An antibody Fv against a DUF1508 protein from Bordetella hinzii

The starting design was an antibody Fv, modelled with its loops lying across a strand and neighboring helices of a DUF1508 domain-containing protein from Bordetella hinzii. All structures and changes in binding described here were computed, and none was checked by measurement.

Target sequence: MPASTAVIPDRQESIMASWFELRRDGSGRYHFVLKDRHGETILTSNAYPSAAAAQAGIAAVQAHCTDGTCYLKEATGDGRCYFTLLQSDGKPIASSEVYGNEAARALAIQSLKDSGTTQDIRPAPAPAAARQTAVAMPAAAV

Starting Fv: VH: QVQLQESGPGLVAPSQSLSITCTVSGFSSTYPVDNWVRQPPGKGLEWLGMINVLGITRYNSALKSRLSISKDNSKSQVFLKMNSLHTDDTARYYCARRYKNYLAYWGQGTTVTVSS VL: DIVLTQSPASLSASVGETVTITCRASGNLDDDLAWYQQKQGKSPQLLVYYVDKLADGVPSRFSGSGSGTQYSLKINSLQPDDFGSYYCQHFDSLLTFGGGTKLEIK

Computed backbone of the complex, before any changes:
């Protein structure tokens, strides 16, 4: 907790750290999310075949997220929108979730620009089924 | 080097349909998004629509009911169809490939005249 | 939809002059603004992207600037090859051109 209780402070901007979460799904694939200071998701990656590949994806976000030319704006067939973050050479790093409109996408792009350089990377929680089982176990730091 | 070339009918009668083919050759980007743009004589550029690598399309809202964009990835071709032609549809029609958020590659354009 | 309003619609200038063309947007563009040059009888060509980045081969006498809803293209020391039409462009789900600015030799 910061010097005051940070669980639900008033809507103060930009002074709280963001973080990546490295996650493993039930199929054994990995992905990451980027969280803002309130725990809201800014970016969810595609799935990776290994933790190492997902960690490389995080590093690529950290390296490219402040460069506005690395943001490819895309649309779904039903008129909703998303973005893809690119490397400098045009190869994709991660795609965002789908937004209902361009304004929501623009806010999400700005949030990624502001927060994507964070070095705070937290380990993946246990898979959903194992997580339910792990609630009955001692600390996950085994 | 990326090259785009449009091929169209030249002269078309009103109320008929327009079909234009764009053939793309050379370097291929990892995220090709192809666009159609037209320019009536002496007037500005008007975006018509786009198609991405997955076949997802977006169209100019004012023209959407008359437009269809499709592609054949195996032949590197993009197609524009416009129905119910008016004389106001007389224009030079371009295909252009988007790189990131801008149109980096343009064809030479093909002129379509809609006249009786 | 975003509307782009260019001014002036036409402009006469002499070789060696400096000119500025403006593009005003109906909403914030988040720096996704490009400029195109179209010479008479030719296809448009990308000139400037992401507000102020010059496309390959574009001479440094061209410069872009702006933010938010107000953008400009400046051409220092006009050359004969610079006369033609200029268009601003924004992309955000839909692609939009400005109405164009015709730059003519005085």
């Amino acid at each position: 907790m910061p010097a005051s209780t940070a669980v639900i402070p008033d809507r103060q901007e930009s002074i709280m750290a963001s973080w990546f979460e490295l996650r493993r799904d039930g199929s054994g694939r990995y992905h990451f999310v980027l969280k803002d200071r309130h725990g809201e998701t800014i970016l969810t990656s595609n799935a990776y075949p290994s933790a190492a590949a997902a960690q490389a994806g995080i590093a690529a976000v950290q390296a490219h997220c402040t460069d506005g030319t690395c943001y490819l704006k895309e649309a779904t067939g039903d008129g909703r929108c998303y973005f893809t973050l690119l490397q400098s050479d045009g190869k994709p790093i991660a795609s965002s979730e789908v937004y209902g409109n361009e304004a929501a996408r623009a806010l999400a792009i700005q949030s990624l620009k502001d927060s994507g350089t964070t070095q705070d990377i937290r380990p993946a929680p246990a898979p959903a089924a194992a997580r339910q089982t792990a609630v009955a176990m001692p600390a996950a730091a085994v | 080097q990326v090259q785009l070339q449009e091929s169209g009918p030249g002269l078309v009668a009103p109320s008929q349909s327009l079909s234009i083919t764009c053939t793309v050759s050379g370097f291929s980007s990892t995220y090709p998004v192809d666009n159609w743009v037209r320019q009536p004589p002496g007037k500005g550029l008007e975006w018509l629509g786009m198609i991405n690598v997955l076949g997802i399309t977006r169209y100019n809202s004012a023209l959407k009911s008359r437009l269809s964009i499709s592609k054949d990835n195996s032949k590197s071709q993009v197609f524009l169809k416009m129905n119910s032609l008016h004389t106001d549809d007389t224009a030079r029609y371009y295909c252009a490939r988007r790189y990131k958020n801008y149109l980096a590659y343009w064809g030479q354009g093909t002129t379509v005249t809609v006249s009786s | 939809d975003i509307v782009l309003t260019q001014s002036p619609a036409s402009l006469s200038a002499s070789v060696g002059e400096t000119v500025t063309i403006t593009c005003r947007a109906s909403g914030n563009l988040d720096d996704d603004l490009a400029w195109y040059q179209q010479k008479q009888g030719k296809s448009p060509q990308l000139l400037v992207y992401y507000v102020d980045k010059l496309a390959d081969g574009v001479p440094s006498r061209f410069s872009g600037s702006g933010s938010g809803t107000q953008y400009s293209l400046k051409i220092n020391s006009l050359q004969p090859d610079d006369f033609g039409s200029y268009y601003c462009q924004h992309f955000d789900s839909l692609l939009t051109f400005g109405g164009g600015t015709k730059l003519e030799i005085k």

Numbering is sequential along each chain. Binder residues are marked VH or VL, and the rest belong to the target.

VH Arg98, Lys100 and Asn101 in CDR-H3 hydrogen-bonded to the target backbone between Thr69 and Lys73, while VH Tyr31 covered Leu72, Glu74 and Pro92. VL Asp32 and Asp92 formed salt bridges with Lys73, the latter also with Arg105, and VL Tyr50 rested against Gly68 and Thr69. Each design was made from the best so far, the parent sequence, and compared with it.

The first design combined VH Arg98Lys, VH Lys100Ser and VL Asp32Asn, and was a far poorer predicted binder. It could not be placed reliably on the target. The replaced residues had supplied backbone hydrogen bonds to Lys73 and Thr69 and a salt bridge to Lys73, so disturbing them together may have left too little to anchor the Fv. The parent sequence was kept.

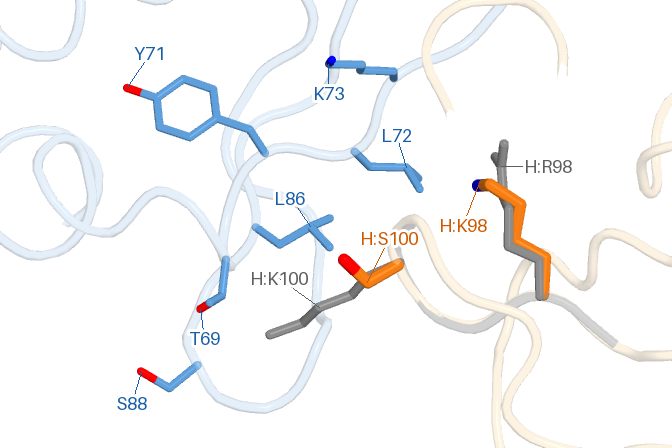
VH Lys100Ser and Arg98Lys laid onto the earlier pose near Thr69, Lys73 and Leu86, with old side chains gray, new ones orange and target residues blue. Here and below, any dashes link polar atoms that lie close in one sampled model; the text goes by what most predictions agree on, which may be fewer bonds.

VL Val51Ala, in CDR-L2, left predicted affinity about the same and was not retained. Neither side chain touched the target consistently, although VL Asp92 lost its salt bridge to Lys73.

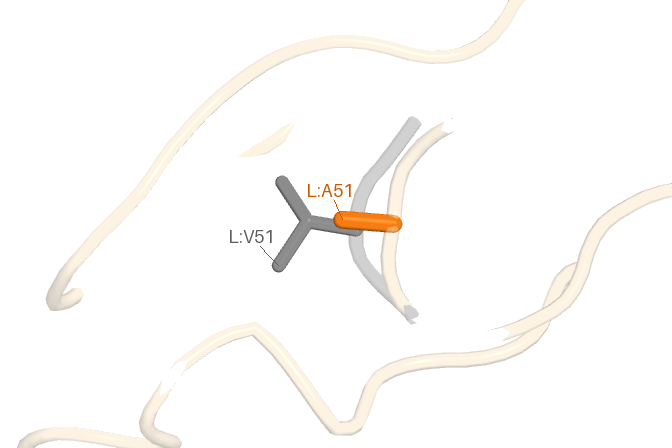
VL Val51Ala, with no target residue near enough to draw.

VL Phe91Tyr, in CDR-L3, gave a predicted gain and became the parent sequence. The ring stayed against Lys73, but the residue's backbone hydrogen bond to it disappeared, as did the links from VL Asp92 to Lys73 and VL Ser93 to Arg105. An added hydroxyl could suit such polar surroundings, but the contacts did not explain the gain.

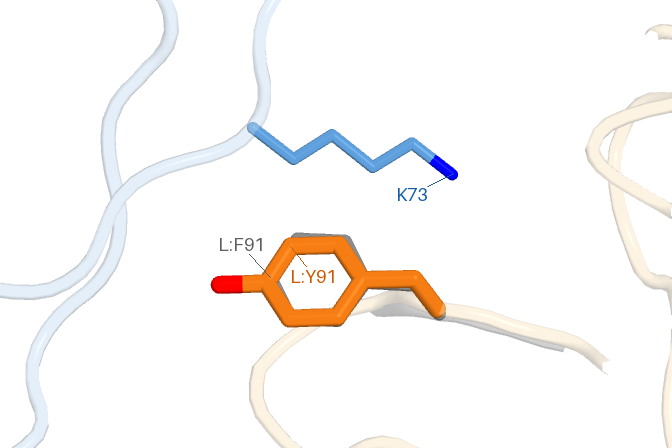
VL Phe91Tyr beside Lys73.

A design with VH Thr30Ser, Arg98Asn and Tyr102Trp outperformed the parent sequence in silico, and all three were carried forward. VH Ser30 stayed at the rim. VH Asn98 gave up the arginine's bonds to Lys73 and Glu74, while VH Trp102 reached Thr69, which the smaller tyrosine had not held. Elsewhere, VH Tyr31 gained a hydrogen bond to Glu74, VH Lys100 met Ser88, and VL Asp30 paired with Lys73. VH Lys100 and Asn101 each lost a backbone hydrogen bond, and VL Tyr91 moved from Lys73 to Leu72. The broader ring may have helped, but no mutation was isolated.

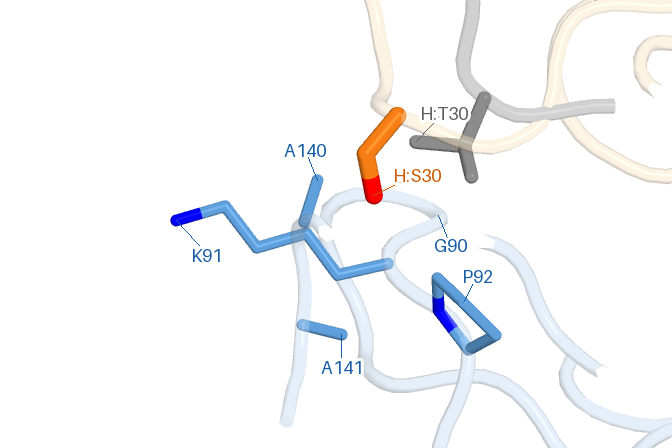
VH Thr30Ser near Gly90, Lys91 and Pro92.

With VH Tyr31Arg, VL Tyr91Phe and VL Asp92Tyr, predicted affinity decreased, and the design was dropped. The pose shifted. VH Arg31 formed a salt bridge with Glu74 but lost the ring's contact with Pro92, and VL Phe91 moved from Leu72 to Lys73. VL Tyr92 lay against Glu102 and Ala106, keeping a backbone hydrogen bond to Arg105 but no salt bridge. Losing a negative charge beside two basic residues was one plausible cost.

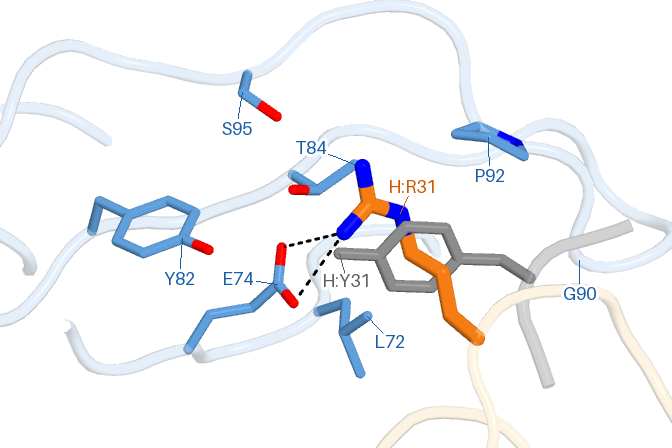
VH Tyr31Arg with Leu72, Glu74 and Pro92.

VH Val53Pro with VL Asp30Tyr and Asp31Lys was computed to be neutral and was set aside. VH position 53 lost contact with Pro138, and VL position 31 remained uninvolved. VL Tyr30 traded the Lys73 salt bridge for contact with Ala106, suggesting that this particular charge pair was dispensable.

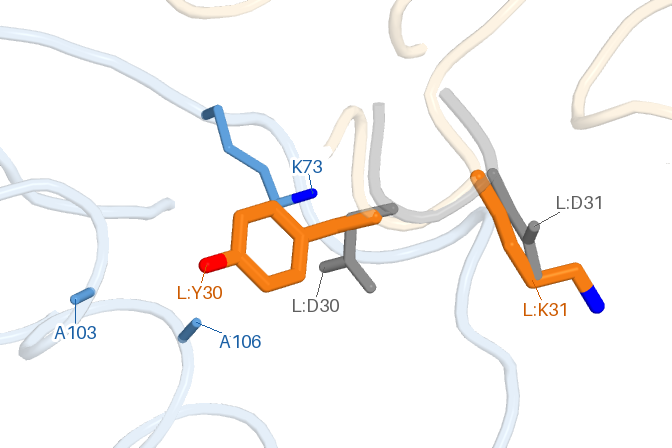
VL Asp30Tyr and Asp31Lys near Lys73, Ala103 and Ala106.

VL Leu95Ile made no appreciable difference in silico and was not kept. This CDR-L3 position had no lasting target contact with either side chain.

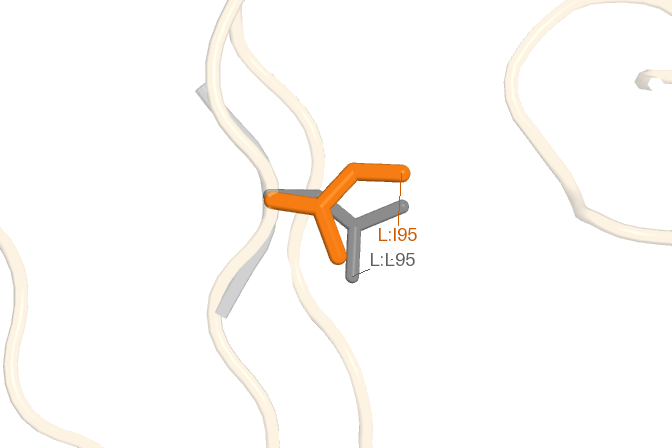
VL Leu95Ile, with no target residue in drawing range.

The combination of VL Asp32Tyr, Tyr91Glu and Ser93Tyr produced a large predicted loss and was discarded. No dependable pose emerged. In the parent sequence, VL Asp32 paired with Lys73, VL Tyr91 covered Leu72, and VL Ser93 bonded backbone to backbone with Lys73. Removing a charge partner, placing a carboxylate by a leucine and crowding the strand could each have contributed.

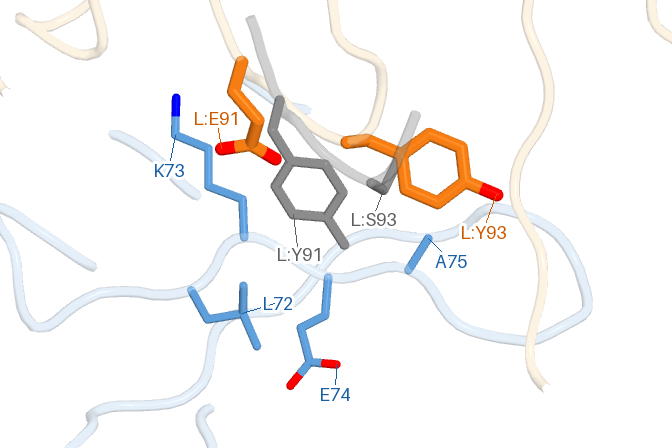
VL Ser93Tyr and Tyr91Glu with the target stretch from Leu72 to Ala75.

A design carrying VH Leu54Ile, VL Leu29Phe and VL Tyr50Leu underperformed badly in silico, so the parent sequence stood. The first two positions had little or no target contact. VL Tyr50, however, had covered Gly68 and Thr69, and leucine only grazed Thr69. A flat ring probably suits the exposed helix backbone at a glycine better. VL Lys53 also left Thr69 and VL Ser93 lost its backbone bond, and new hydrogen bonds from VH Asn101 and VL Tyr91 to Lys73 evidently did not compensate.

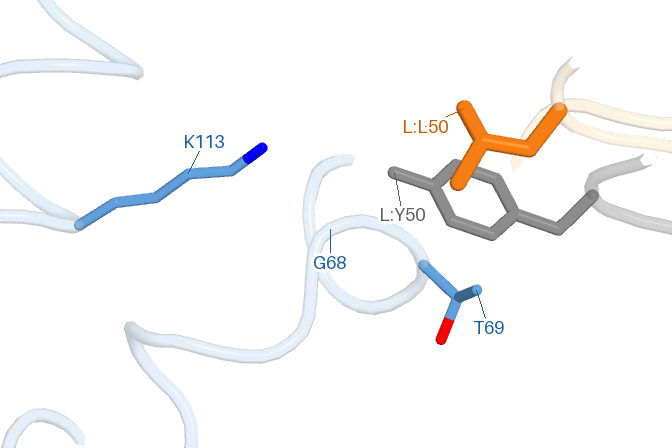
VL Tyr50Leu with Gly68, Thr69 and Lys113.

VH Ser29Leu, Leu54Asp and Ile56Thr together left predicted binding essentially unchanged and were not adopted. None of the new residues held the target, and VH position 56 lost Thr76. In a shifted pose, VH Tyr31 released Leu72 and Glu74 while VH Arg58 formed a salt bridge with Glu74, perhaps balancing the loss.

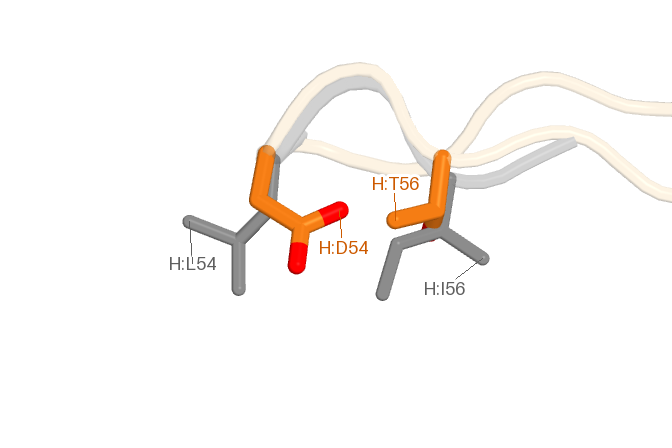
VH Ile56Thr and Leu54Asp, with the old binder laid onto the new pose and no target residue close enough to draw.

VH Val53Ile and Leu54Val with VL Asp92Phe were computed to be unfavorable and were rejected. The CDR-H2 mutations altered only peripheral contacts. VL Phe92 settled against Glu102, abandoning the aspartate's contact with Lys73 and salt bridge to Arg105, while VL Asp30 and Ser93 lost their bonds to Lys73. As with tyrosine, an uncharged ring seemed a poor match for this basic patch.

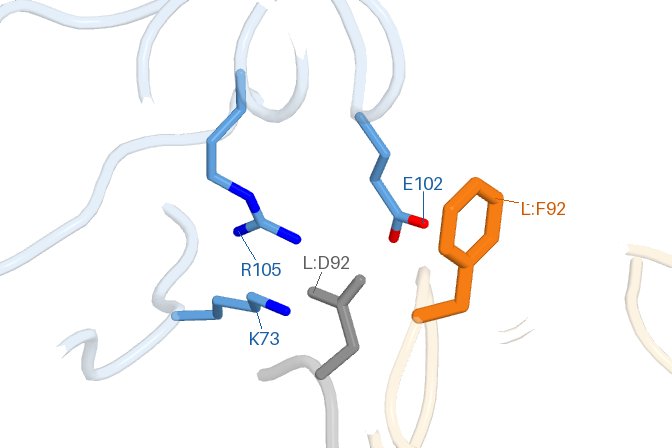
VL Asp92Phe among Lys73, Glu102 and Arg105.

VH Leu54Tyr with VL Tyr50Gly and Ser93Gly made a much poorer predicted binder, which was not pursued. VH Tyr54 found no steady partner. VL Gly50 had no side chain to cover Gly68 and Thr69. VL Gly93 merely brushed Lys73, losing the backbone bond and the contacts with Glu74 and Ala75, possibly because glycine loosened the loop. Either VL mutation could have been costly.

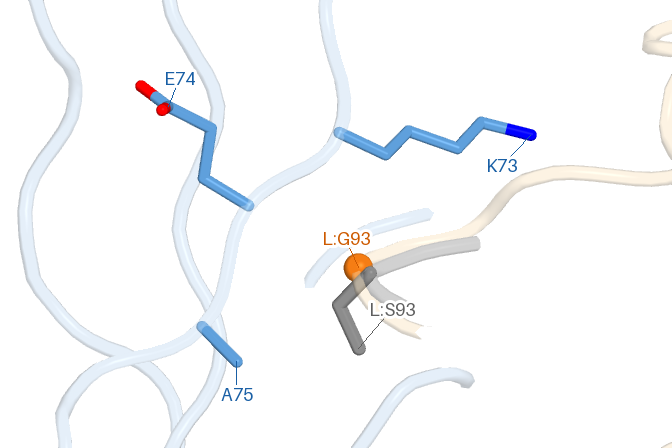
VL Ser93Gly beside Lys73, Glu74 and Ala75.

For VH Val33Ile and Ile56Thr with VL Asp31Lys and Val51Ala, predicted affinity increased, and all four entered the parent sequence. VH Ile33 in CDR-H1 reached Leu72, which the shorter valine had not. VH Thr56 only skimmed Ala75 to Gly77, neither VL mutation made lasting contact, and VL Asp30 lost its salt bridge. Because the other three mutations had appeared in neutral designs, the added hydrophobic contact was the likeliest explanation, though it was never tested alone.

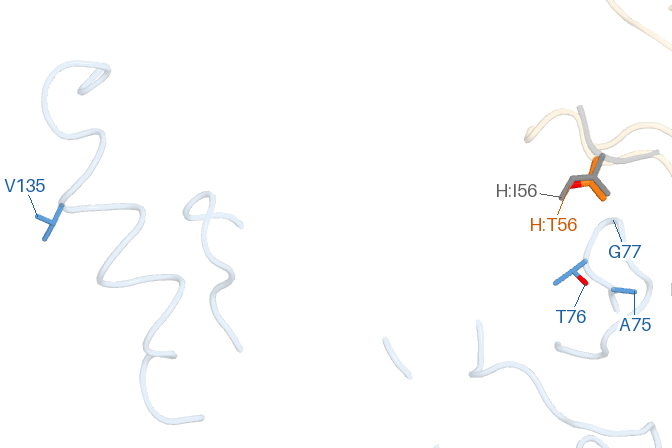
VH Ile56Thr near Ala75, Thr76 and Gly77.

VH Ser29Leu on its own was neutral in silico and was not retained. Leucine reached Lys91 where serine had no steady contact, but this loop residue at the rim apparently offered little to gain.

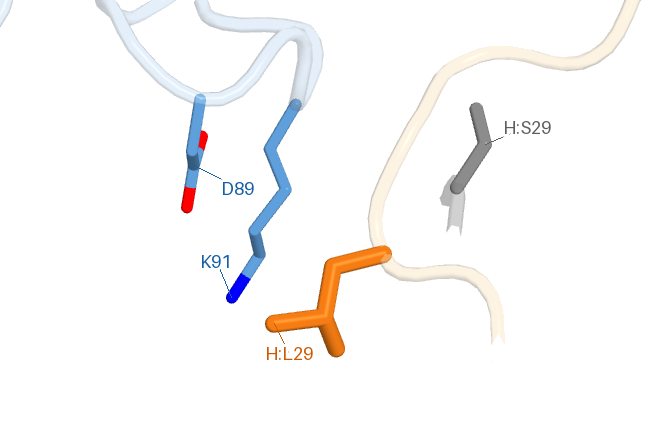
VH Ser29Leu near Asp89 and Lys91.

VL Leu95Thr gave neither a predicted gain nor a loss, and the parent sequence stayed. The polar side chain, like leucine and isoleucine, did not engage the target.

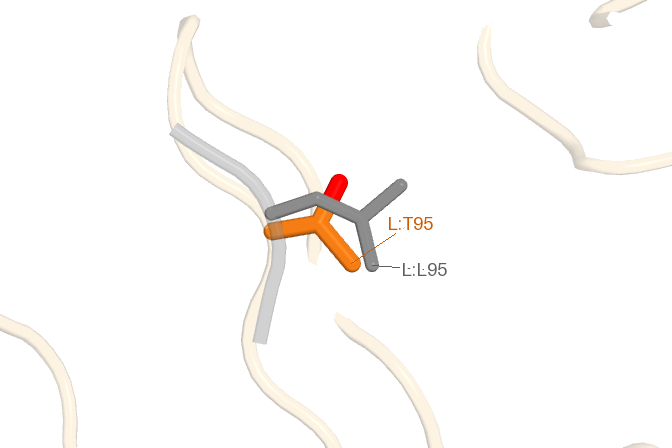
VL Leu95Thr, with no target residue near enough to show.

Combining VH Ser29Leu, VL Asp30Tyr and VL Leu95Thr left predicted affinity level, and none was carried forward. VL Tyr30 exchanged faint contacts with Lys73 and Lys113 for one with Ala106, and VH Asn101 gained a bond to the Lys73 backbone. The other two mutated residues made no steady contact.

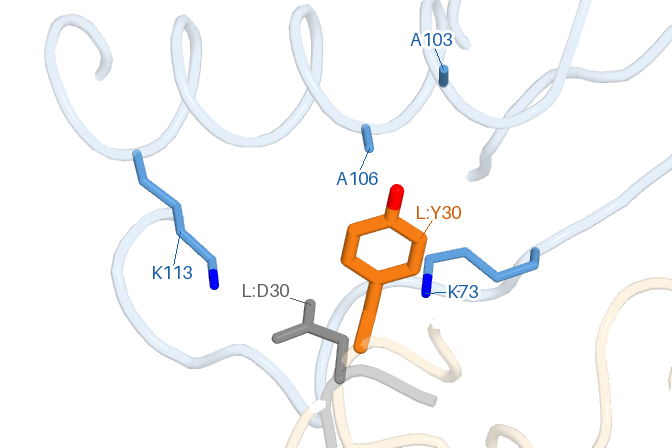
VL Asp30Tyr with Lys73, Ala106 and Lys113.

A design with VH Arg58His, VH Asn101Tyr, VL Tyr91Phe and VL Ser93Asn underperformed in silico and was dropped. VH His58 gained a hydrogen bond to the Ala75 backbone. VL Asn93 kept the backbone bond to Lys73 and added bonds to Glu102 and Arg105, though it left Glu74. VH Tyr101 and VL Phe91 both stayed on Leu72, but the former lost asparagine's bond to the Tyr71 backbone and the latter reversed an earlier predicted gain. Those changes may have outweighed the new bonds.

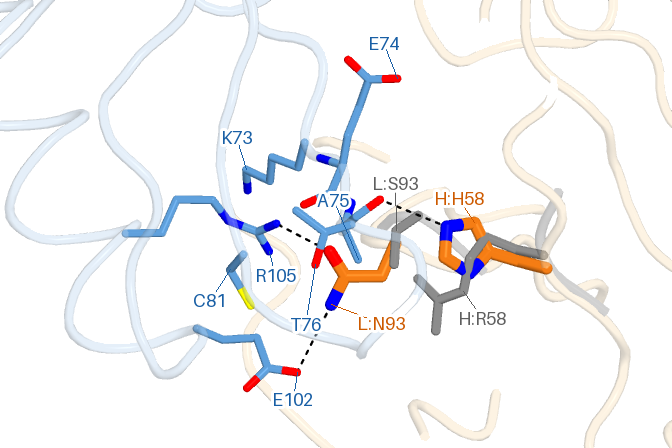
VL Ser93Asn and VH Arg58His with Lys73, Ala75, Glu102 and Arg105.

The best design overall carried VH Thr30Ser, Val33Ile, Ile56Thr, Arg98Asn and Tyr102Trp, with VL Asp31Lys, Val51Ala and Phe91Tyr. It was a far better predicted binder than the start, with a confidently modelled interface.

Final Fv: VH: QVQLQESGPGLVAPSQSLSITCTVSGFSSSYPIDNWVRQPPGKGLEWLGMINVLGTTRYNSALKSRLSISKDNSKSQVFLKMNSLHTDDTARYYCARNYKNWLAYWGQGTTVTVSS VL: DIVLTQSPASLSASVGETVTITCRASGNLDKDLAWYQQKQGKSPQLLVYYADKLADGVPSRFSGSGSGTQYSLKINSLQPDDFGSYYCQHYDSLLTFGGGTKLEIK

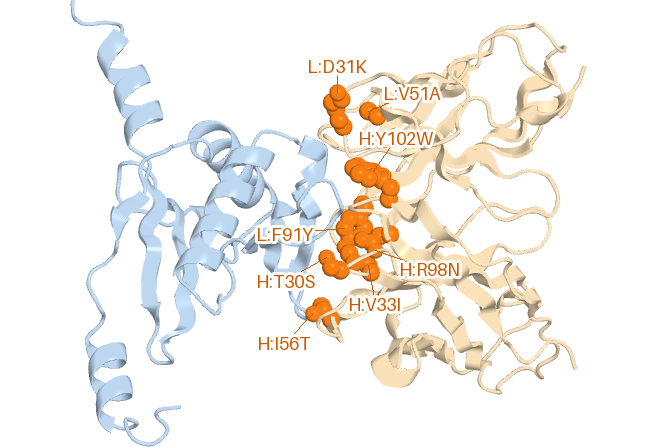
The final complex, with the target pale blue, the binder pale orange and side chains that differ from the start as orange spheres.

The predictions favored a binder that surrounded Leu72 with aromatic and hydrophobic side chains, namely VH Tyr31, VH Ile33 and VL Tyr91, where tyrosine outperformed phenylalanine. They favored rings over the helix at Gly68 and Thr69, from VL Tyr50 and VH Trp102, alongside the long VH Lys100 reaching Leu86 and Ser88. Lys73 and Arg105 appeared to want acidic partners at VL Asp32 and Asp92, and the strand backbone suited the small polar VH Asn101 and VL Ser93. Predicted binding was largely indifferent to the substitutions tried at VH 29 and VL 30, 51 and 95.

Most of these preferences were inferred from mutations made in groups. With that caution, the predictions argued against shrinking VL Tyr50, removing the charge at VL 32 or 92, or sacrificing the backbone hydrogen bonds of VH Asn101 to Tyr71 and VL Ser93 to Lys73.